Interviewer: The target is the tail completion protein: MAGTSRDTKALVMAALAAALPSTEVVSTVPYANGDPPDPLVLVIATGGQGQHHRVLSTGQVTIDSFAPTTGQAMRLALRVDAVINALVAGHDWPVTKVTGNAPAESPDPTITAARATATYQITTRNQP

The starting design is a 72-residue minibinder: SLRRIERLLDRIEGAPDVPEEVRELIAVVRQLIGMLRSGRVGPRERRIIRRAIRKFLRQILRLFREAQRRNQ

The predicted pose of the binder on its target:
Amino acid sequence: MAGTSRDTKALVMAALAAALPSTEVVSTVPYANGDPPDPLVLVIATGGQGQHHRVLSTGQVTIDSFAPTTGQAMRLALRVDAVINALVAGHDWPVTKVTGNAPAESPDPTITAARATATYQITTRNQP
Amino acid sequence: SLRRIERLLDRIEGAPDVPEEVRELIAVVRQLIGMLRSGRVGPRERRIIRRAIRKFLRQILRLFREAQRRNQ
């Protein structure tokens, strides 16, 4: 009997919020009336394999990093990358594996802020 | 206390014209509170989650207050 999958997005947002105290971490970015605040990190749940091996689940998140310039956005994305990859190193985190791509420049022509993006697969132990 | 935080979130969600950004952050905070109540994260990660909750609460309150001023 498999346990309950964890909320990967909430876990990731908590880790990022703590590690990046001067950066806003959000799950929704309103573009309607202007550019996103600088700096900003957006976390989107993008699926993943789900439950496997009875006791594990893999969730996928896509993380966008926004800043005024491409270099600044990439630098922020690399800080995010370090935080995400450190999740597996924590003794008490229920994270057993992290895989993902290197952050990539991903400009959005509808906004003036630069954007970098990366996608991560995060495997956690299920909640009993 | 977590109960006080949940009561505050209930009051904010019950107000008229709450921005979507605020509603989404409230949902995240409720998930983080659930993680704390489950007891399945270690002491260090619990501190990280509590710090994150405090940061998100400040963000929620700021955005909510800004929205209320615009509605005046």

How does it sit?

Designer: Every structure and binding outcome here is a computational estimate, not a measurement. The binder uses its second and third helices. Its V28, L32, A52 and F56 cover a target helix around A10, M13, A14 and A17. Binder E45, I48 and I49 meet target W93, while binder R62 forms a salt bridge with target E24.

Interviewer: The first candidate is S38T+R40V+E45Y+K55F. Binder S38 has no steady contact, R40 touches target P128, E45 meets target D92 and W93, and K55 hydrogen-bonds to the target backbone at A17, L20 and T23. Is it a stronger binder?

Designer: No, it is predicted to be weaker. Binder V40 and Y45 keep the same neighbours and T38 grazes target Q127. F55 rests on target A17 and P21 without lysine's hydrogen bonds, which may contribute.

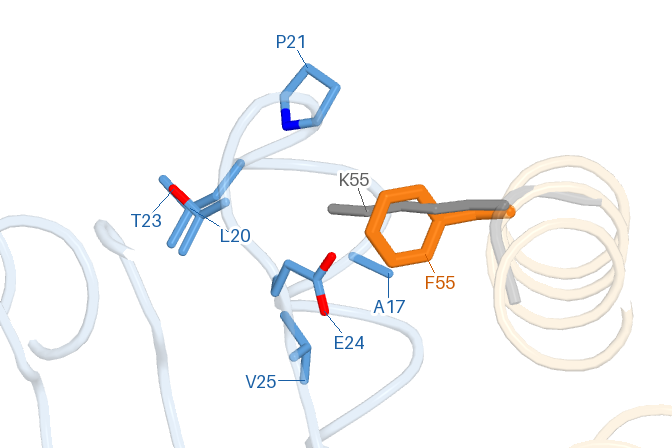
K55F near target A17, L20, P21 and T23, with the old side chain gray, the new one orange and target residues blue. The close-ups each come from a single predicted structure, whose polar contacts are dashed; some don't hold up in repeat predictions, and the text doesn't count them.

Interviewer: Binder L32, in helix 2, lies against target A10 and A14. Is binding impaired by L32N?

Designer: Not at all; predicted binding is enhanced, making this the incumbent, the design that mutations now build on. Asparagine only brushes target A10, L11 and A14. Its amide may suit the nearby backbone, though these light contacts don't explain the gain.

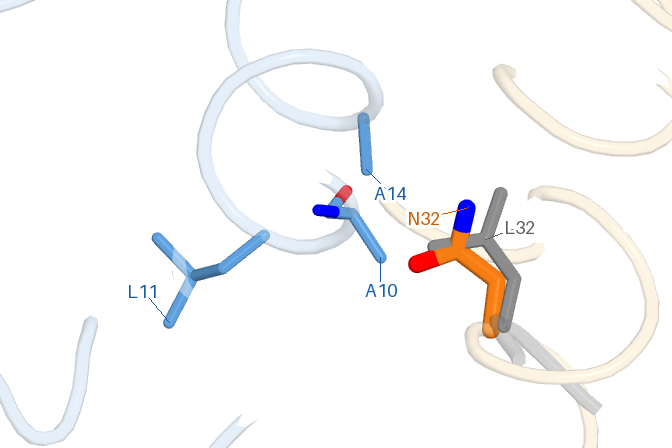
L32N beside target A10, L11 and A14.

Interviewer: Binder Q59, in helix 3, touches target E24 and hydrogen-bonds to the backbone of target V25. Is Q59V likely to gain or lose affinity?

Designer: Likely to lose a great deal. Valine still touches target E24, but its side chain cannot hydrogen-bond. That loss probably outweighs new packing by binder F56 and L63.

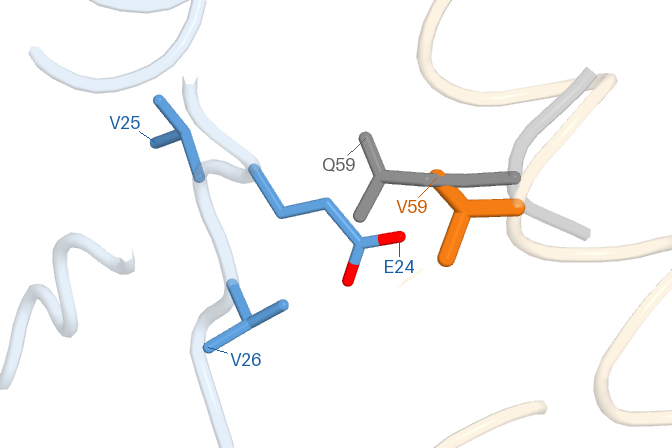
Q59V beside target E24, V25 and V26.

Interviewer: Binder V41, in the loop, has no steady target partner. Does V41F make it bind better?

Designer: No, it is predicted to bind worse. The ring reaches target W93 and P94, but binder E24 loses its salt bridge to target K9, and binder Q31 leaves target D7. Accommodating the ring may shift helix 2.

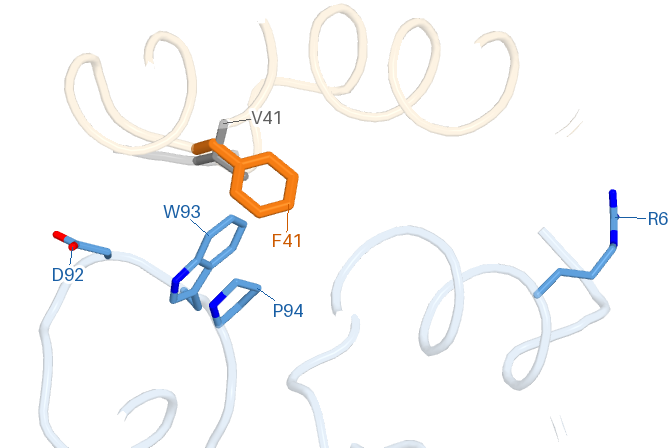
V41F near target D92, W93 and P94.

Interviewer: Binder Q31 touches target D7 and A10, R51 meets target A18, F56 covers target M13 and A17, and R62 pairs with target E24. Should Q31F+R51K+F56N+R62L go into affinity maturation?

Designer: No; it severely undermines predicted binding, leaving no reliable pose. Losing both the F56 ring and a salt bridge is a plausible cause, though neither is isolated here.

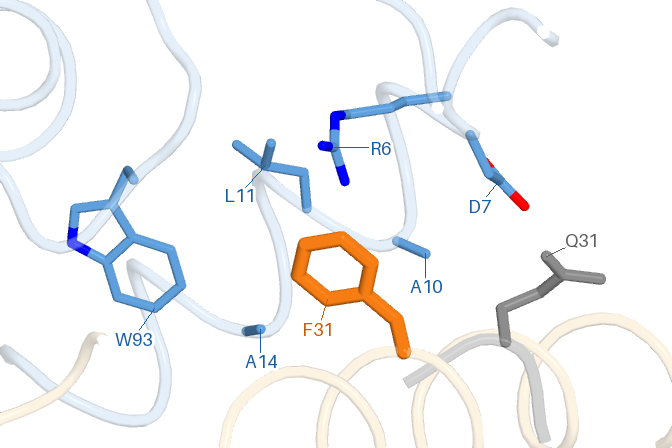
Q31F near target R6, D7 and A10.

Interviewer: Binder M35, in helix 2, rests on target L11. Is M35F stronger than the incumbent?

Designer: No, it is computed to be about equivalent, so the incumbent stays. Phenylalanine also rests on target L11, apparently an even hydrophobic exchange, although binder I48 loses contact with target A18.

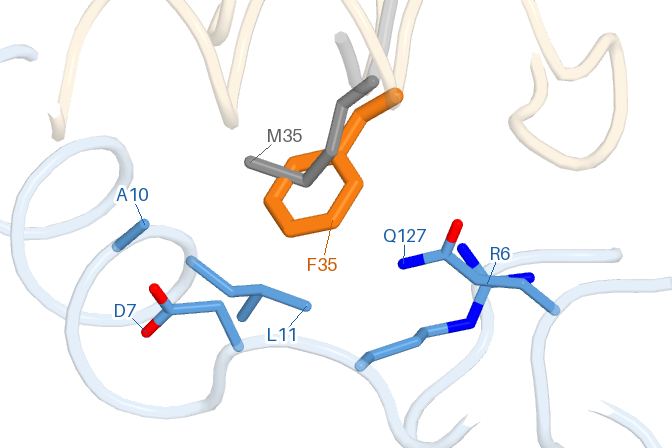
M35F near target D7, A10 and L11.

Interviewer: Binder R44 forms a salt bridge with target D92, E45 contacts target D92 and W93, I49 meets target W93, and R51 meets target A18. Is binding impaired by R44V+E45L+I49H+R51G?

Designer: Yes, heavily in the prediction, and the binder cannot be placed with confidence. The salt bridge cannot form and glycine may loosen helix 3, but these effects can't be separated.

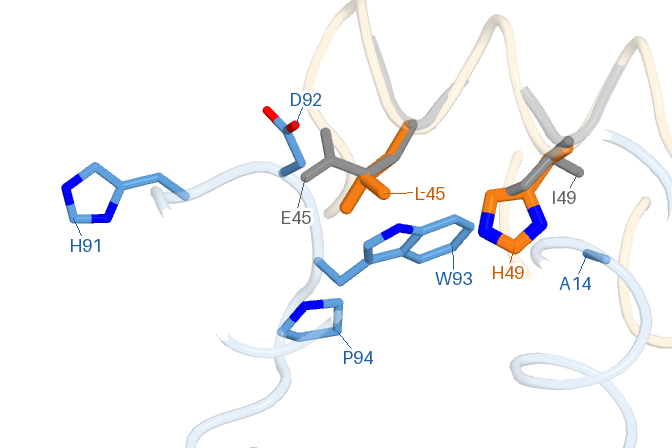
E45L and I49H overlaid on the earlier design's pose, near target D92 and W93.

Interviewer: Now assess S38K+R51M+A52L+Q59E. Binder S38 lacks a steady partner, R51 touches target A18, A52 faces target A14, and Q59 engages target E24 and V25. Gain or loss?

Designer: Likely a large loss of affinity, with no dependable pose. Leucine might crowd the target helix, and glutamate might repel target E24.

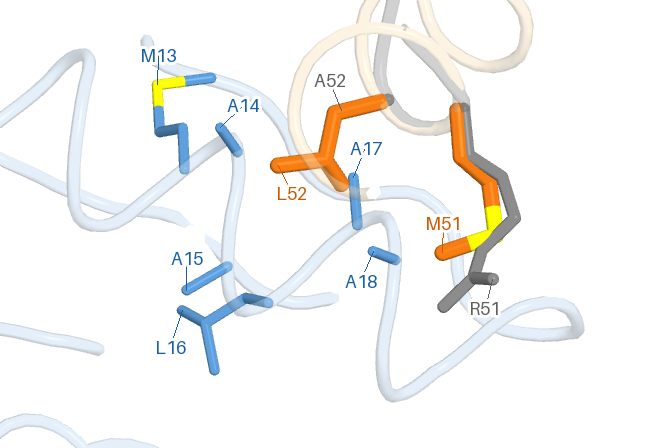
A52L and R51M overlaid on the earlier design's pose, near target A14, A17 and A18.

Interviewer: Does R51E alone, changing the arginine that lies on target A18, improve binding?

Designer: No, modelled binding gets worse. Glutamate makes no steady target contact, perhaps because it lacks arginine's reach.

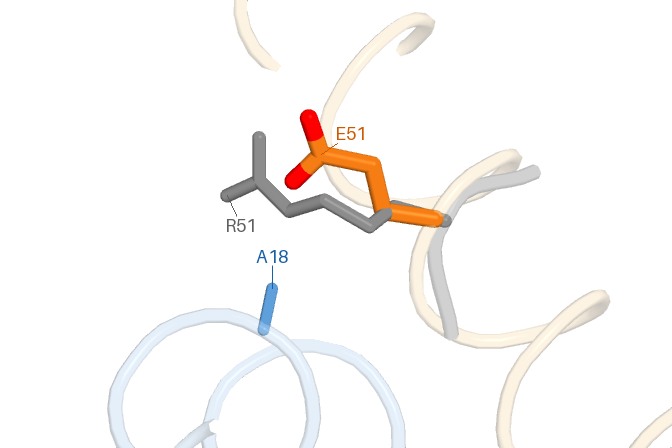
R51E beside target A18.

Interviewer: Binder Q31 meets target D7 and A10, R40 meets target P128, R44 pairs with target D92, and A52 faces target A14. Should Q31F+R40L+R44V+A52W go forward?

Designer: No; it is expected to weaken binding greatly, and no trustworthy pose emerges. Tryptophan probably overfills alanine's space, though the other mutations may contribute.

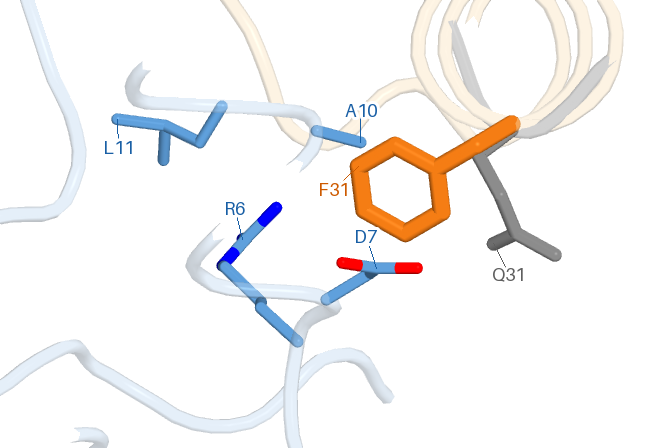
Q31F overlaid on the earlier design's pose, near target R6, D7, A10 and L11.

Interviewer: Next is Q31E+M35F+V41F+R51E. Binder Q31 touches target D7 and A10, M35 touches target L11, V41 has no steady contact, and R51 touches target A18. Is this candidate stronger?

Designer: Yes, it is predicted to be stronger and becomes the incumbent. Binder E31 forms a salt bridge with target R6, despite lying near target D7. F35 covers target D7, A10 and L11, F41 spans target L11, W93 and P94, and E51 skims target A18. The two rings may cooperate around target L11. Individually, M35F is neutral, V41F and R51E lose, and Q31E is untested, so no single mutation earns the credit.

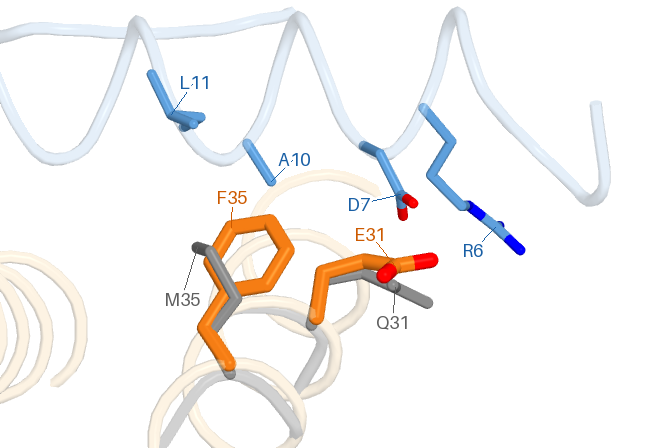
Q31E and M35F beside target R6, D7, A10 and L11.

Interviewer: Binder F56, in helix 3, covers target M13, A17 and V25. Does F56I impair binding?

Designer: Yes, predicted binding is badly impaired, with no convincing pose. Isoleucine is also hydrophobic, so the ring's size and flat shape probably matter.

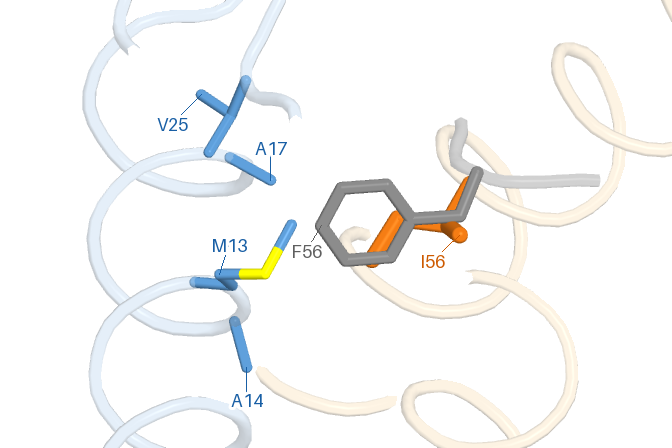
F56I near target M13, A17 and V25.

Interviewer: Binder E21 touches target T28 and P30, R40 engages target R125 and Q127, K55 bonds to the target backbone, and F56 covers that same hydrophobic patch. How do you assess E21R+R40K+K55I+F56K?

Designer: It is likely to lose much of its affinity, and its placement is uncertain. Putting a charge on the hydrophobic patch and removing K55's hydrogen bonds are both plausible causes.

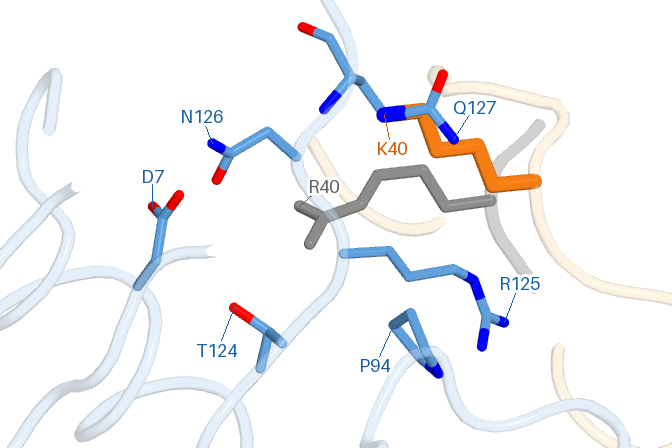
R40K overlaid on the earlier design's pose, near target R125 and Q127.

Interviewer: Binder V28, in helix 2, nestles against target A10 and M13. Does V28H bind better?

Designer: No, it is computed to bind far worse, without a settled pose. A larger, more polar ring probably fits poorly against this nonpolar surface.

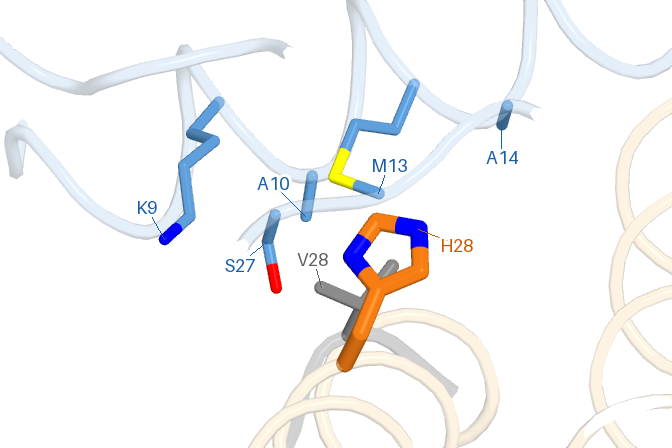
V28H near target K9, A10 and M13.

Interviewer: Binder A52 sits against target A14. Should A52L on its own go into affinity maturation?

Designer: No; predicted binding falls sharply, and no pose is reliable. The helices seem to approach too closely for leucine, consistent with both earlier candidates that enlarge this residue.

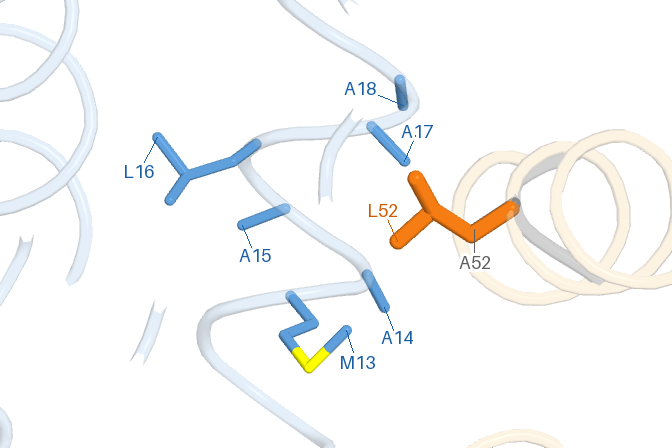
A52L overlaid on the earlier design's pose, near target M13, A14 and A17.

Interviewer: Binder E45, in helix 3, touches target D92 and W93, hydrogen-bonding to the latter. Is E45A stronger than the incumbent?

Designer: Yes, far stronger by prediction, so it becomes the incumbent. Alanine still touches both, and binder G42 and R44 gain backbone hydrogen bonds with target D92. Removing a negative charge beside that aspartate, along with some bulk, probably lets the target loop settle closer. The gain comes despite binder E31 losing its salt bridge to target R6.

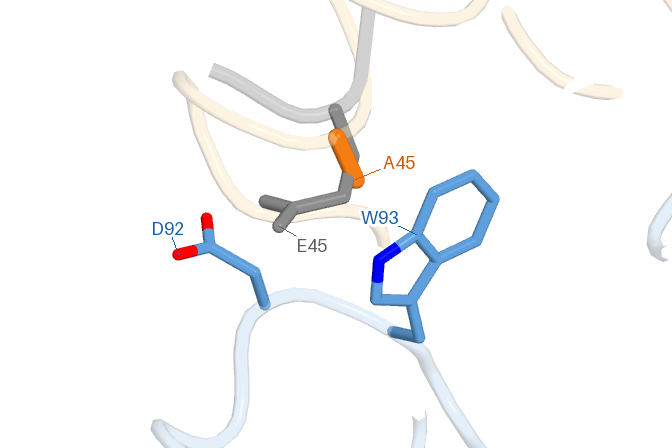
E45A beside target D92 and W93.

Interviewer: With binder A45 against target D92 and W93, is A45Y likely to gain or lose affinity?

Designer: Likely to lose. Tyrosine keeps contact with target W93 but not D92, and binder I49 comes off target W93. Since tyrosine is uncharged, size seems to matter here too.

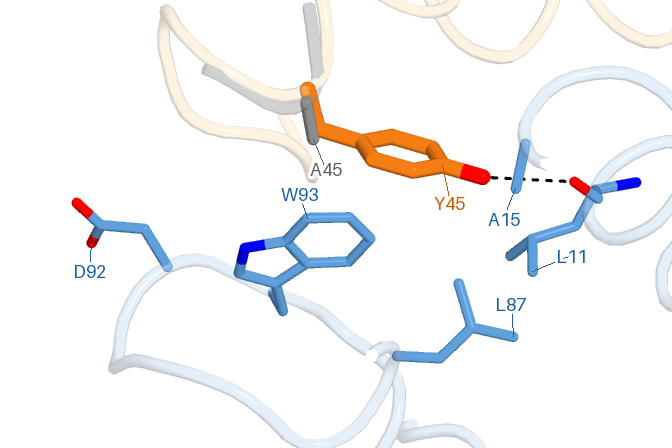
A45Y near target L11, D92 and W93.

Interviewer: Binder E24 pairs with target K9 and touches target T28, L25 brushes target M13 and V25, P43 grazes target D92, and A45 meets target D92 and W93. Does E24N+L25I+P43K+A45F improve binding?

Designer: No, modelled binding is far worse. Binder N24 trades the salt bridge for a hydrogen bond to target S27, while I25 and K43 make only glancing contacts. F45 reaches target L11, W93 and P94, but binder F41 leaves target L11 and R44 loses its bond to target D92. Crowding by F45 and the lost salt bridge may both contribute.

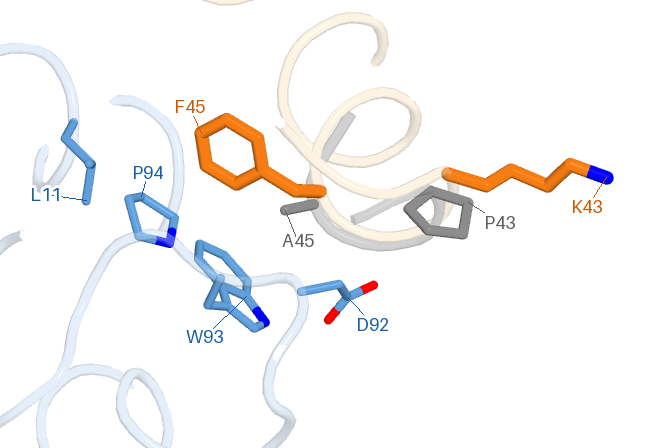
A45F and P43K near target L11, D92, W93 and P94.

Interviewer: Which design is best overall?

Designer: The one carrying Q31E+L32N+M35F+V41F+E45A+R51E, which has a confidently modelled interface and is predicted to bind far better than the start: SLRRIERLLDRIEGAPDVPEEVRELIAVVRENIGFLRSGRFGPRARRIIREAIRKFLRQILRLFREAQRRNQ

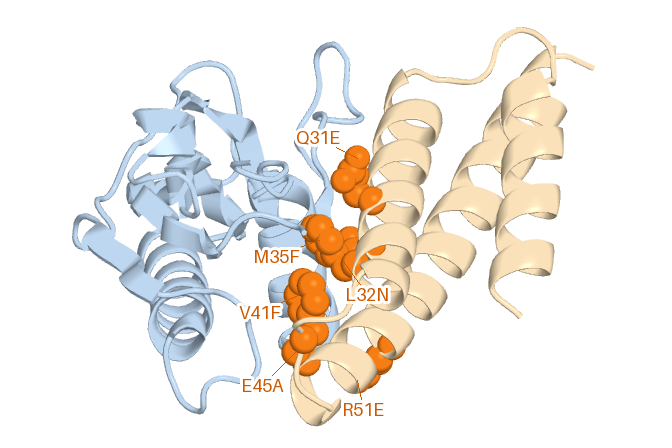
The whole final complex, with the target pale blue, the binder pale orange and side chains that differ from the start as orange spheres.

Interviewer: So what does this target want from a binder?

Designer: The predictions favor a close fit against the target helix from A10 to A17: compact, nonpolar V28, tiny A52 and aromatic F56 on the binder. They prefer asparagine to leucine at binder position 32, where it hydrogen-bonds to the backbone of target A10 in the final model. Around target L11 and W93, they favor binder F35 and F41, though these improve the design only as a set with E31 and E51. Beside target D92, they favor a small, uncharged residue at binder position 45.

They also favor keeping the polar contacts, most clearly binder Q59 with the backbone of target V25. The case for binder E24, K55 and R62 is less certain, because these change only alongside other residues. The things to avoid on the binder are bulk at 45 or 52, an acid at 45, a larger polar residue at 28, and losing the ring at 56 or the hydrogen bond at 59.